The binder covered a surface of its target, an Actinomycetes TniQ family protein, made up of a proline-rich N-terminal loop, a helical patch with both hydrophobic and charged side chains, and a histidine from a later loop. It was an 87-residue minibinder that made contact mainly through its first two helices. All structures and binding changes described here were computed, not measured in the lab.

Target sequence: MWPSVPGPLRVRPLPREATASYLTRLAATYRLTPAQLLDGHGITVTGTEHTPPAAEIRLNAEAARRLSGFTRIPLTHLTRALPHLRPPAPSSANTGAHGTPTAHWHALEPALQPLPACTACTIRRSPHTAAPAWIHPPPGLPRNMICTRHQQASSDPRHTAPLDIRPVPELTQAHLHARRRRTPTSLSWASTITTRWYDHQQHVHERWHTRLHRLTATNPHLASGSASPALTCRELITYPETLTLATALDRLPPNPLTRTHQTAFLHQLADRLQLPRLAPADHDLLWKRLTTH

Starting binder: MEKYITIEEAFEIANKAYEKAKEKGIDPYVAFQFMAIFRQIIEEHKKKNGNKKIISKDDLIEEINEYKDEIDEDVLKIFFKELKEFK

Co-folded model of the target and the binder:
Amino acid sequence: MWPSVPGPLRVRPLPREATASYLTRLAATYRLTPAQLLDGHGITVTGTEHTPPAAEIRLNAEAARRLSGFTRIPLTHLTRALPHLRPPAPSSANTGAHGTPTAHWHALEPALQPLPACTACTIRRSPHTAAPAWIHPPPGLPRNMICTRHQQASSDPRHTAPLDIRPVPELTQAHLHARRRRTPTSLSWASTITTRWYDHQQHVHERWHTRLHRLTATNPHLASGSASPALTCRELITYPETLTLATALDRLPPNPLTRTHQTAFLHQLADRLQLPRLAPADHDLLWKRLTTH
Amino acid sequence: MEKYITIEEAFEIANKAYEKAKEKGIDPYVAFQFMAIFRQIIEEHKKKNGNKKIISKDDLIEEINEYKDEIDEDVLKIFFKELKEFK
């Protein structure tokens, strides 16, 4: 019997790694394609394979168990590290528990595609291959990958590699503070507001323009992308102010604010953003929310 | 140069042997196991001889033969044929 012989080389997934990314790195360690790796484990493959980040792959229970045996990683640890490993809960009549091991490729909409992961973290986990990794950021907005240990980040799947953020230390500092506290419940709403400010050059736009300049000067691969760095880095550039705004929004009472309370809120927020004031504008979502019901 | 191949060429030959084994109806798991052992052999060679990008064909054959009890006999025959025919 030649069943669950573990592979001689260890390849560890990154936290929240795309399954397609992990399989690609694992296969590349043995100079194989993902298709050859899966075939060698008797895993039936359906769907059209694409390279990361454009597609994801889901394994049924038997296929995942074979992967666990080969990688020497307990199935529970694989499932935790690879959030898209298993399909969504199908009907109770599924055959995955005792059926033929199968894997299924499905295309991802651009908004759902994973982001480039930290290259240093990737190399530590698969030192025998140069294959890159891709990770699914936590659900919601902003969709950022930030590695504080190696000061790398990404915010758009069109980034072909992670960005060096050493020249923008406020990104790392903001992320470290956020990790030590409870995530603001208003984070996605705050991200919507700050990206609108960014797009309309409102409030902190000179600060954000300076960050973008430093980021692009250090990351020349941004210039070769199909979309402008101003667009693809938007959620990353605005991230510290998004966190500040989200914290402030979490403290708003449920009732509509009086004009006096609106003024006080805006004054306090301006202080926390290190601005003399926040002037209203016709398309400013924050102002519209404070003045309407 | 005449009796050497690159590590990349060695993997190219191993992949060709893998595919030919599948064409002959050898179990894909058995052929895959050869690729896993082959990767281990290359890593052991690098440890012993430094991180060079070439390997002697004779050294490769000797090092593979140290694992012949763990490698399917038919896969091994295919690999050695491909190695000797490689230009």

Each mutant was built on the best design so far, called the template, and compared with it. All mutations were in the binder.

Y29A/M35F changed two helix 2 residues: Y29 lay against target W2 and P3 and hydrogen-bonded to the P3 backbone, while M35 touched target L32. For this mutant, the interface was predicted to bind worse. It had no reliable docked position. Losing the tyrosine ring may have been responsible, as may the added bulk at 35.

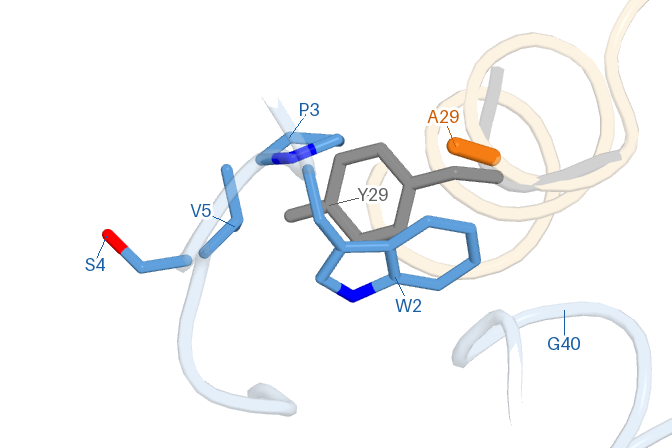
Y29A near target W2, P3 and V5, with the old side chain gray, the new one orange and target residues blue. These views use one predicted model apiece and draw its polar contacts as dashes; only those that persist from model to model count as bonds in the text.

F32L replaced a helix 2 ring that contacted target L32, L37, G40, H41 and F70. It was predicted to be highly favorable for binding and became the template. The leucine kept only target G40 and H41, so the gain did not come from added contacts there. Perhaps a smaller hydrophobic side chain sat more comfortably against the target helix.

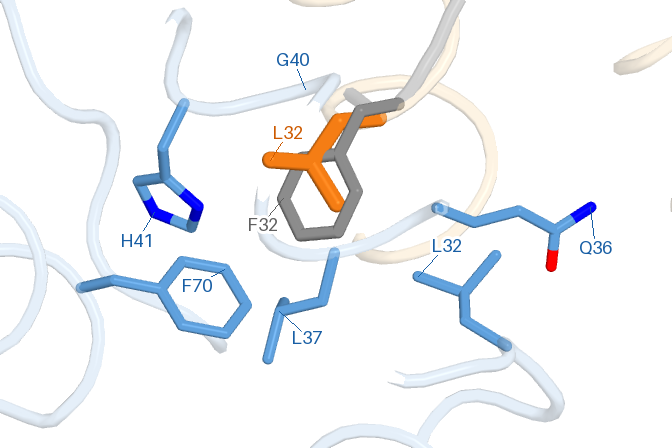
F32L among target L32, L37, G40, H41 and F70.

In Q33K/R39Q, both on helix 2, Q33 had touched target V5. R39 had rested on target L9 and Y30 and hydrogen-bonded to the T29 backbone, close to the like charge of target R31. The prediction was that this mutant bound worse. K33 still touched V5, and Q39 met target P8, L9 and Y30, but the backbone bond disappeared, as did binder A36's contact with Y30. That bond may have outweighed any relief of charge repulsion.

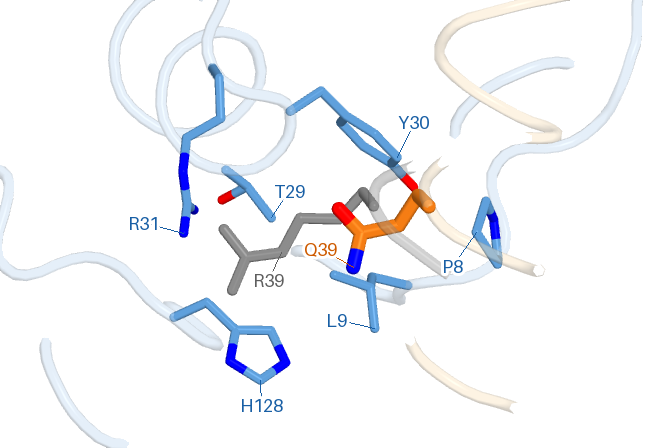
R39Q beside target P8, L9, T29, Y30 and R31.

F11Y/Q33Y altered F11, on helix 1 against target R31, and Q33, against target V5. Compared with the template, it produced looser predicted binding. Both tyrosines kept those partners and binder L32 gained target F70, so the contacts did not explain the decline.

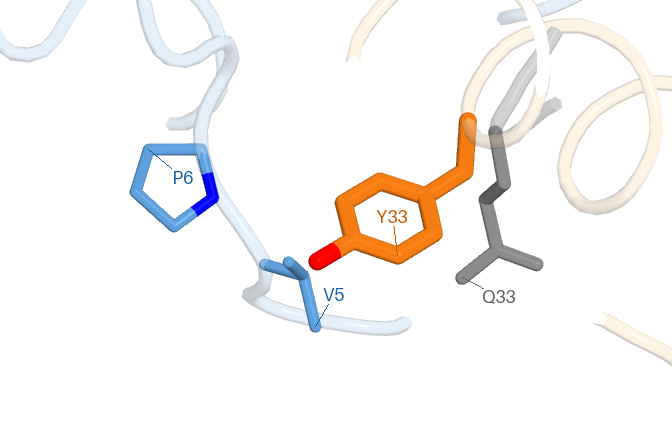
Q33Y next to target V5 and P6.

E8S/R39K replaced E8, the helix 1 salt-bridge partner of target R31, and the arginine bonded to target T29. The mutant's modelled grip was far looser than before, and its placement was uncertain. Serine cannot form a salt bridge, and lysine offers less reach and fewer hydrogen bonds than arginine; either could have mattered.

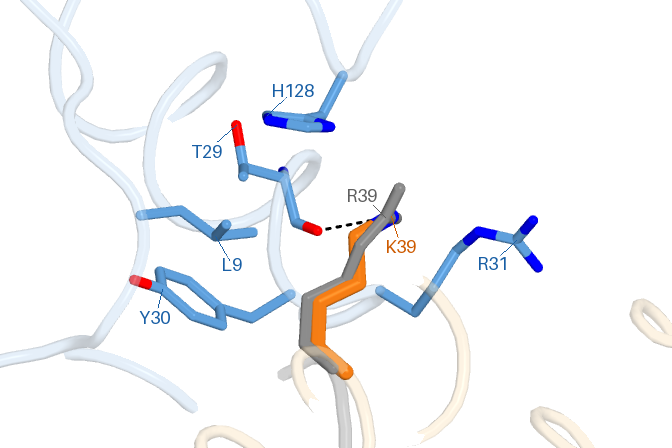
R39K with target L9, T29, Y30 and R31.

P28V/R39Q changed P28, which sat on helix 2 against target D39, along with the arginine at target T29. Weaker binding was computed for the pair. V28 touched target G40 instead, and Q39 reached target L9 and H128 but not Y30 or T29. A new hydrogen bond from binder N15 to target Q36 apparently did not compensate.

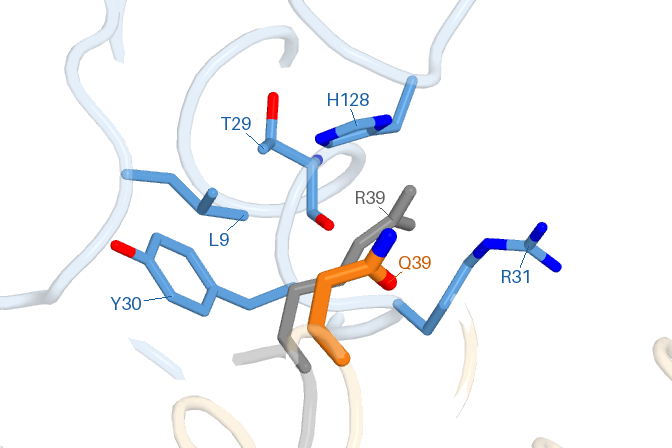
R39Q near target L9, T29, Y30 and H128.

A36S/E43K changed two more helix 2 residues: A36 touched target Y30, while E43 lay against target L9 and H128 and hydrogen-bonded to the histidine. The interface was predicted to bind far worse, and no dependable complex emerged. Serine may have been too polar for its surroundings, or lysine a poor partner for the histidine.

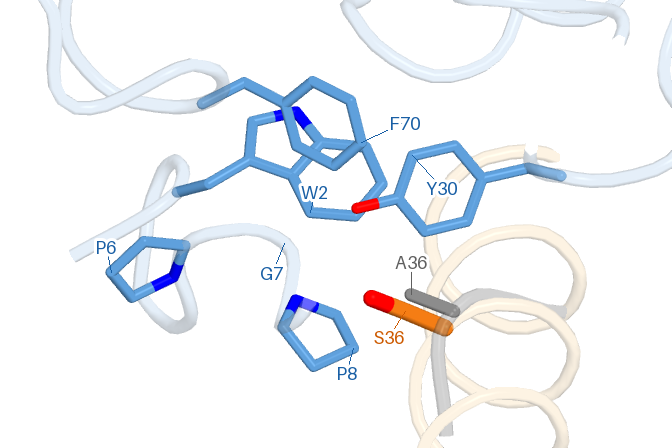
A36S amid target W2, P8, Y30 and F70.

E19Q/P28K replaced E19, which hydrogen-bonded from helix 1 to target Q36, and the proline against target D39. The combination was computed to be unfavorable for binding. K28 formed a salt bridge with D39 and touched target G40, but Q19 hardly reached Q36. The new bridge may have been worth less than the lost hydrogen bond or the proline's rigidity.

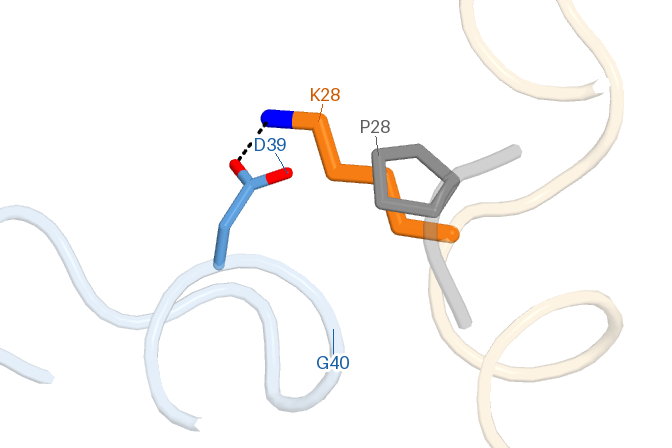
P28K beside target D39 and G40.

F11L/E43P removed the ring lying on target R31 and the glutamate at target L9 and H128. This mutant was expected to bind much worse. It could not be placed with confidence. Proline probably disturbed helix 2, although its effect could not be separated from the leucine's.

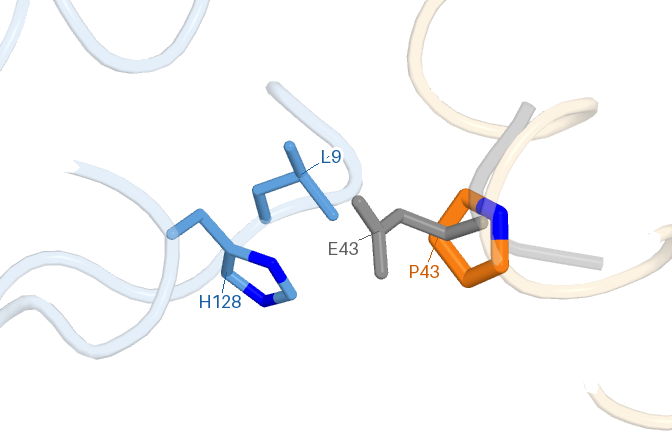
E43P near target L9 and H128.

E43F changed only that glutamate, with its contacts to target L9 and H128. Relative to the template, it gave looser modelled binding. The ring touched H128 without hydrogen-bonding to it and missed L9. Elsewhere, binder N15 gained a bond to target Q36 and binder Y18 lost target L32. The histidine seemed to prefer a hydrogen-bonding partner to packing alone.

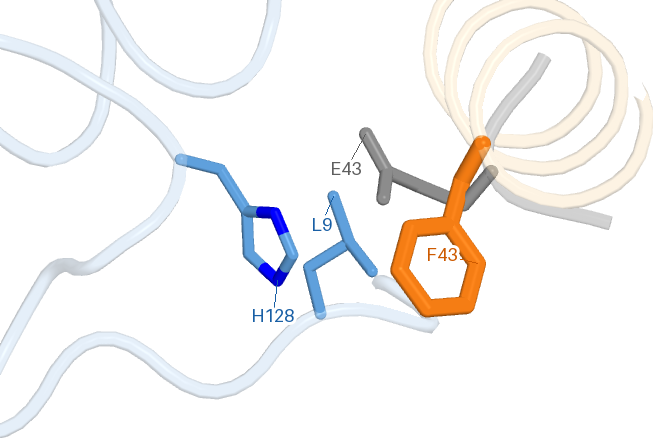
E43F with target L9 and H128.

L32E/E43R put charged residues in place of the leucine on target G40 and H41 and the glutamate at target H128. The predicted grip was far looser than before, with no trustworthy binding position. Burying a carboxylate at 32 was probably costly, and the charge reversal at 43 may have added to the cost.

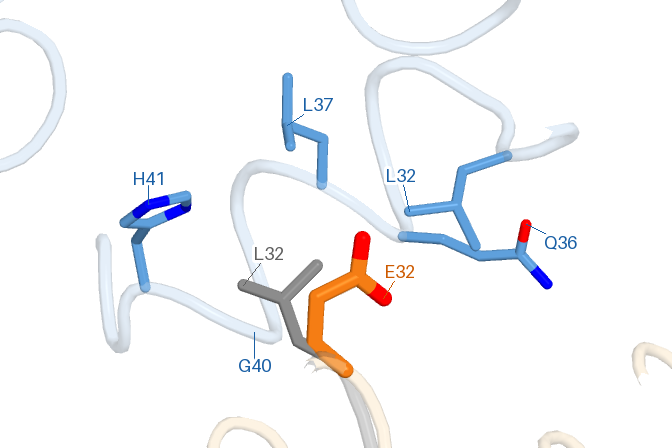
L32E, laid onto the template's pose, among target L32, L37, G40 and H41.

Q40G/E43N removed the helix 2 side chain touching target P8 and shortened the one at target L9 and H128. Tighter binding was computed, and both mutations joined the template. N43 kept the histidine hydrogen bond without touching L9, while binder G40 only grazed target P6. The binder also shifted: its N15 bonded to target Q36, its Y18 bonded to the target G40 backbone, its P28 moved from target D39 to G40, and its Y29 left target P3. Smaller side chains may have allowed this reseating, but neither mutation was tested alone.

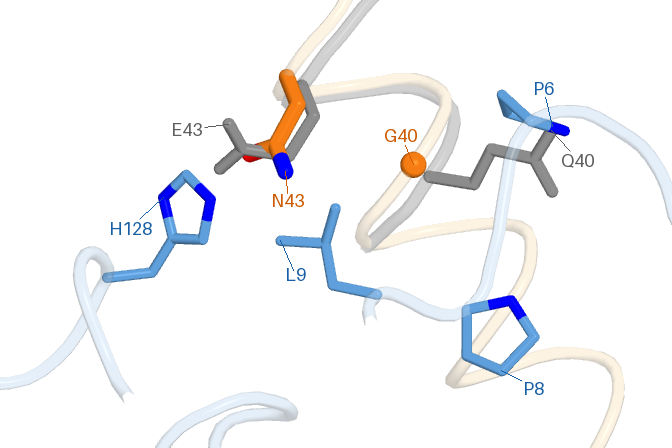
Q40G and E43N near target P6, P8, L9 and H128.

E8D/A36V shortened the acid paired with target R31 and enlarged the alanine, which by then touched target P8 and Y30. The interface was predicted to bind better, and this mutant became the template. D8 preserved the salt bridge, while V36 contacted target W2, G7, P8, Y30 and F70. Binder R39 gained target H128, and binder L32 lost F70. Fuller occupation of a hydrophobic pocket was a plausible cause, though D8 may have contributed.

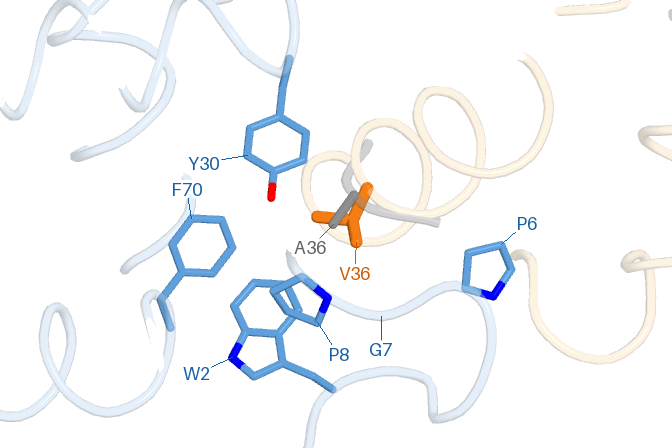
A36V among target W2, G7, P8, Y30 and F70.

R39Q/E70L replaced the arginine spanning target L9, T29, Y30 and H128, and a helix 3 glutamate that only brushed target P3 and V5. It was predicted to be strongly unfavorable. Q39 retained just L9 and Y30, and L70 made no lasting contact. Binder Y29 and Q33 gained contacts on the N-terminal loop, but binder V36, I37 and Y67 lost target G7, P6 and V5, respectively, suggesting a poorer fit along it.

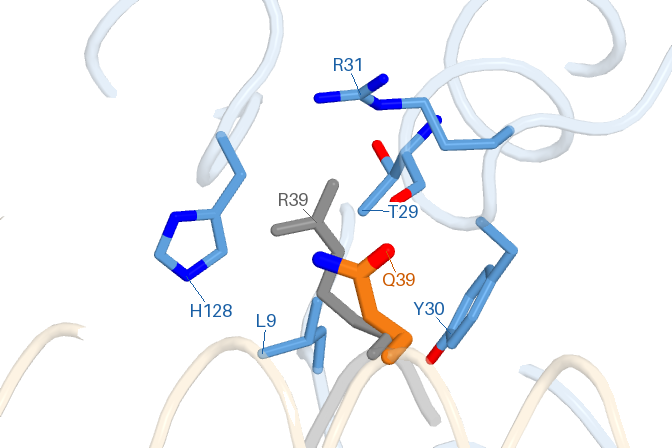
R39Q beside target L9, T29, Y30 and H128.

P28G/R39Q paired the same arginine replacement with removal of the proline against target D39. The prediction here was much worse binding. G28 scarcely reached the target, Q39 lost target T29 and H128, and binder N43 lost its histidine bond. Binder Y29 regained target P3, but V36 and I37 lost target G7 and P6. Helix 2 may have loosened at both mutated sites.

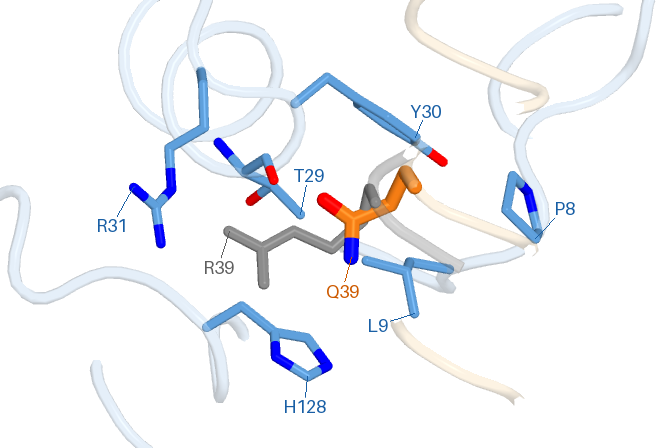
R39Q with target P8, L9, T29, Y30 and H128.

Q33K/R39Q was then applied to the newer template, where Q33 touched target W2 and R39 still bonded to target T29. It produced far looser predicted binding. K33 had no stable partner, and Q39 held only target L9 and Y30. Binder Y29 gained target V5, while V36, I37 and Y67 lost target G7, P6 and V5. The recurring losses pointed to R39Q, although it was never tested alone.

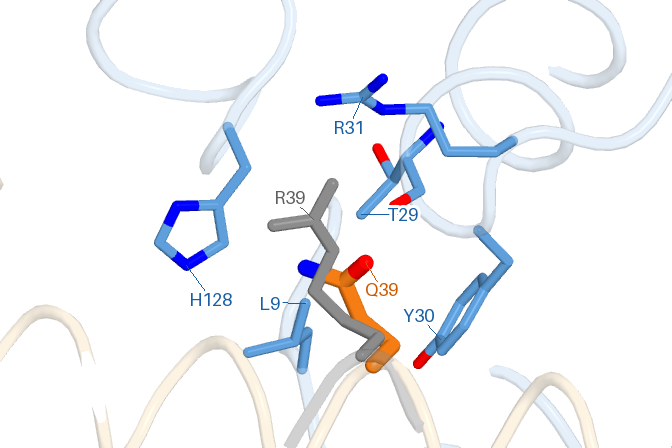
R39Q near target L9, T29, Y30, R31 and H128.

The best design carried E8D/F32L/A36V/Q40G/E43N. It had a confidently modelled interface and was predicted to bind far better than the starting binder.

Final binder: MEKYITIDEAFEIANKAYEKAKEKGIDPYVALQFMVIFRGIINEHKKKNGNKKIISKDDLIEEINEYKDEIDEDVLKIFFKELKEFK

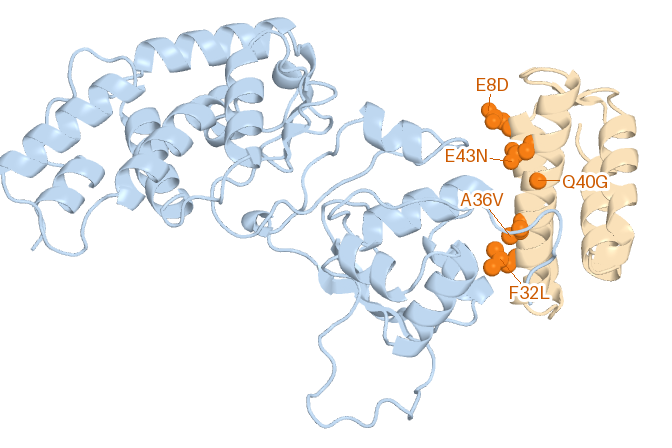
The final complex, with the target pale blue, the binder pale orange and side chains that differ from the start as orange spheres.

The predictions favored medium-sized hydrophobic residues in the middle of helix 2: leucine at 32 against target G40 and H41, the only gain traced to a single mutation, and valine at 36 among target W2, P8, Y30 and F70. They also favored arginine at 39 for the target T29 backbone and a hydrogen-bonding partner for target H128 at 43, best as asparagine alongside glycine at 40. Helix 1 kept an acid at 8 and phenylalanine at 11 for target R31, with N15, Y18 and E19 bonding to target Q36 and K22 pairing with target D39. Changes to avoid, mostly inferred from paired mutations, included replacing binder P28, Y29 or R39, or placing an acid at 32, lysine or tyrosine at 33, serine at 36, or a basic residue, phenylalanine or proline at 43.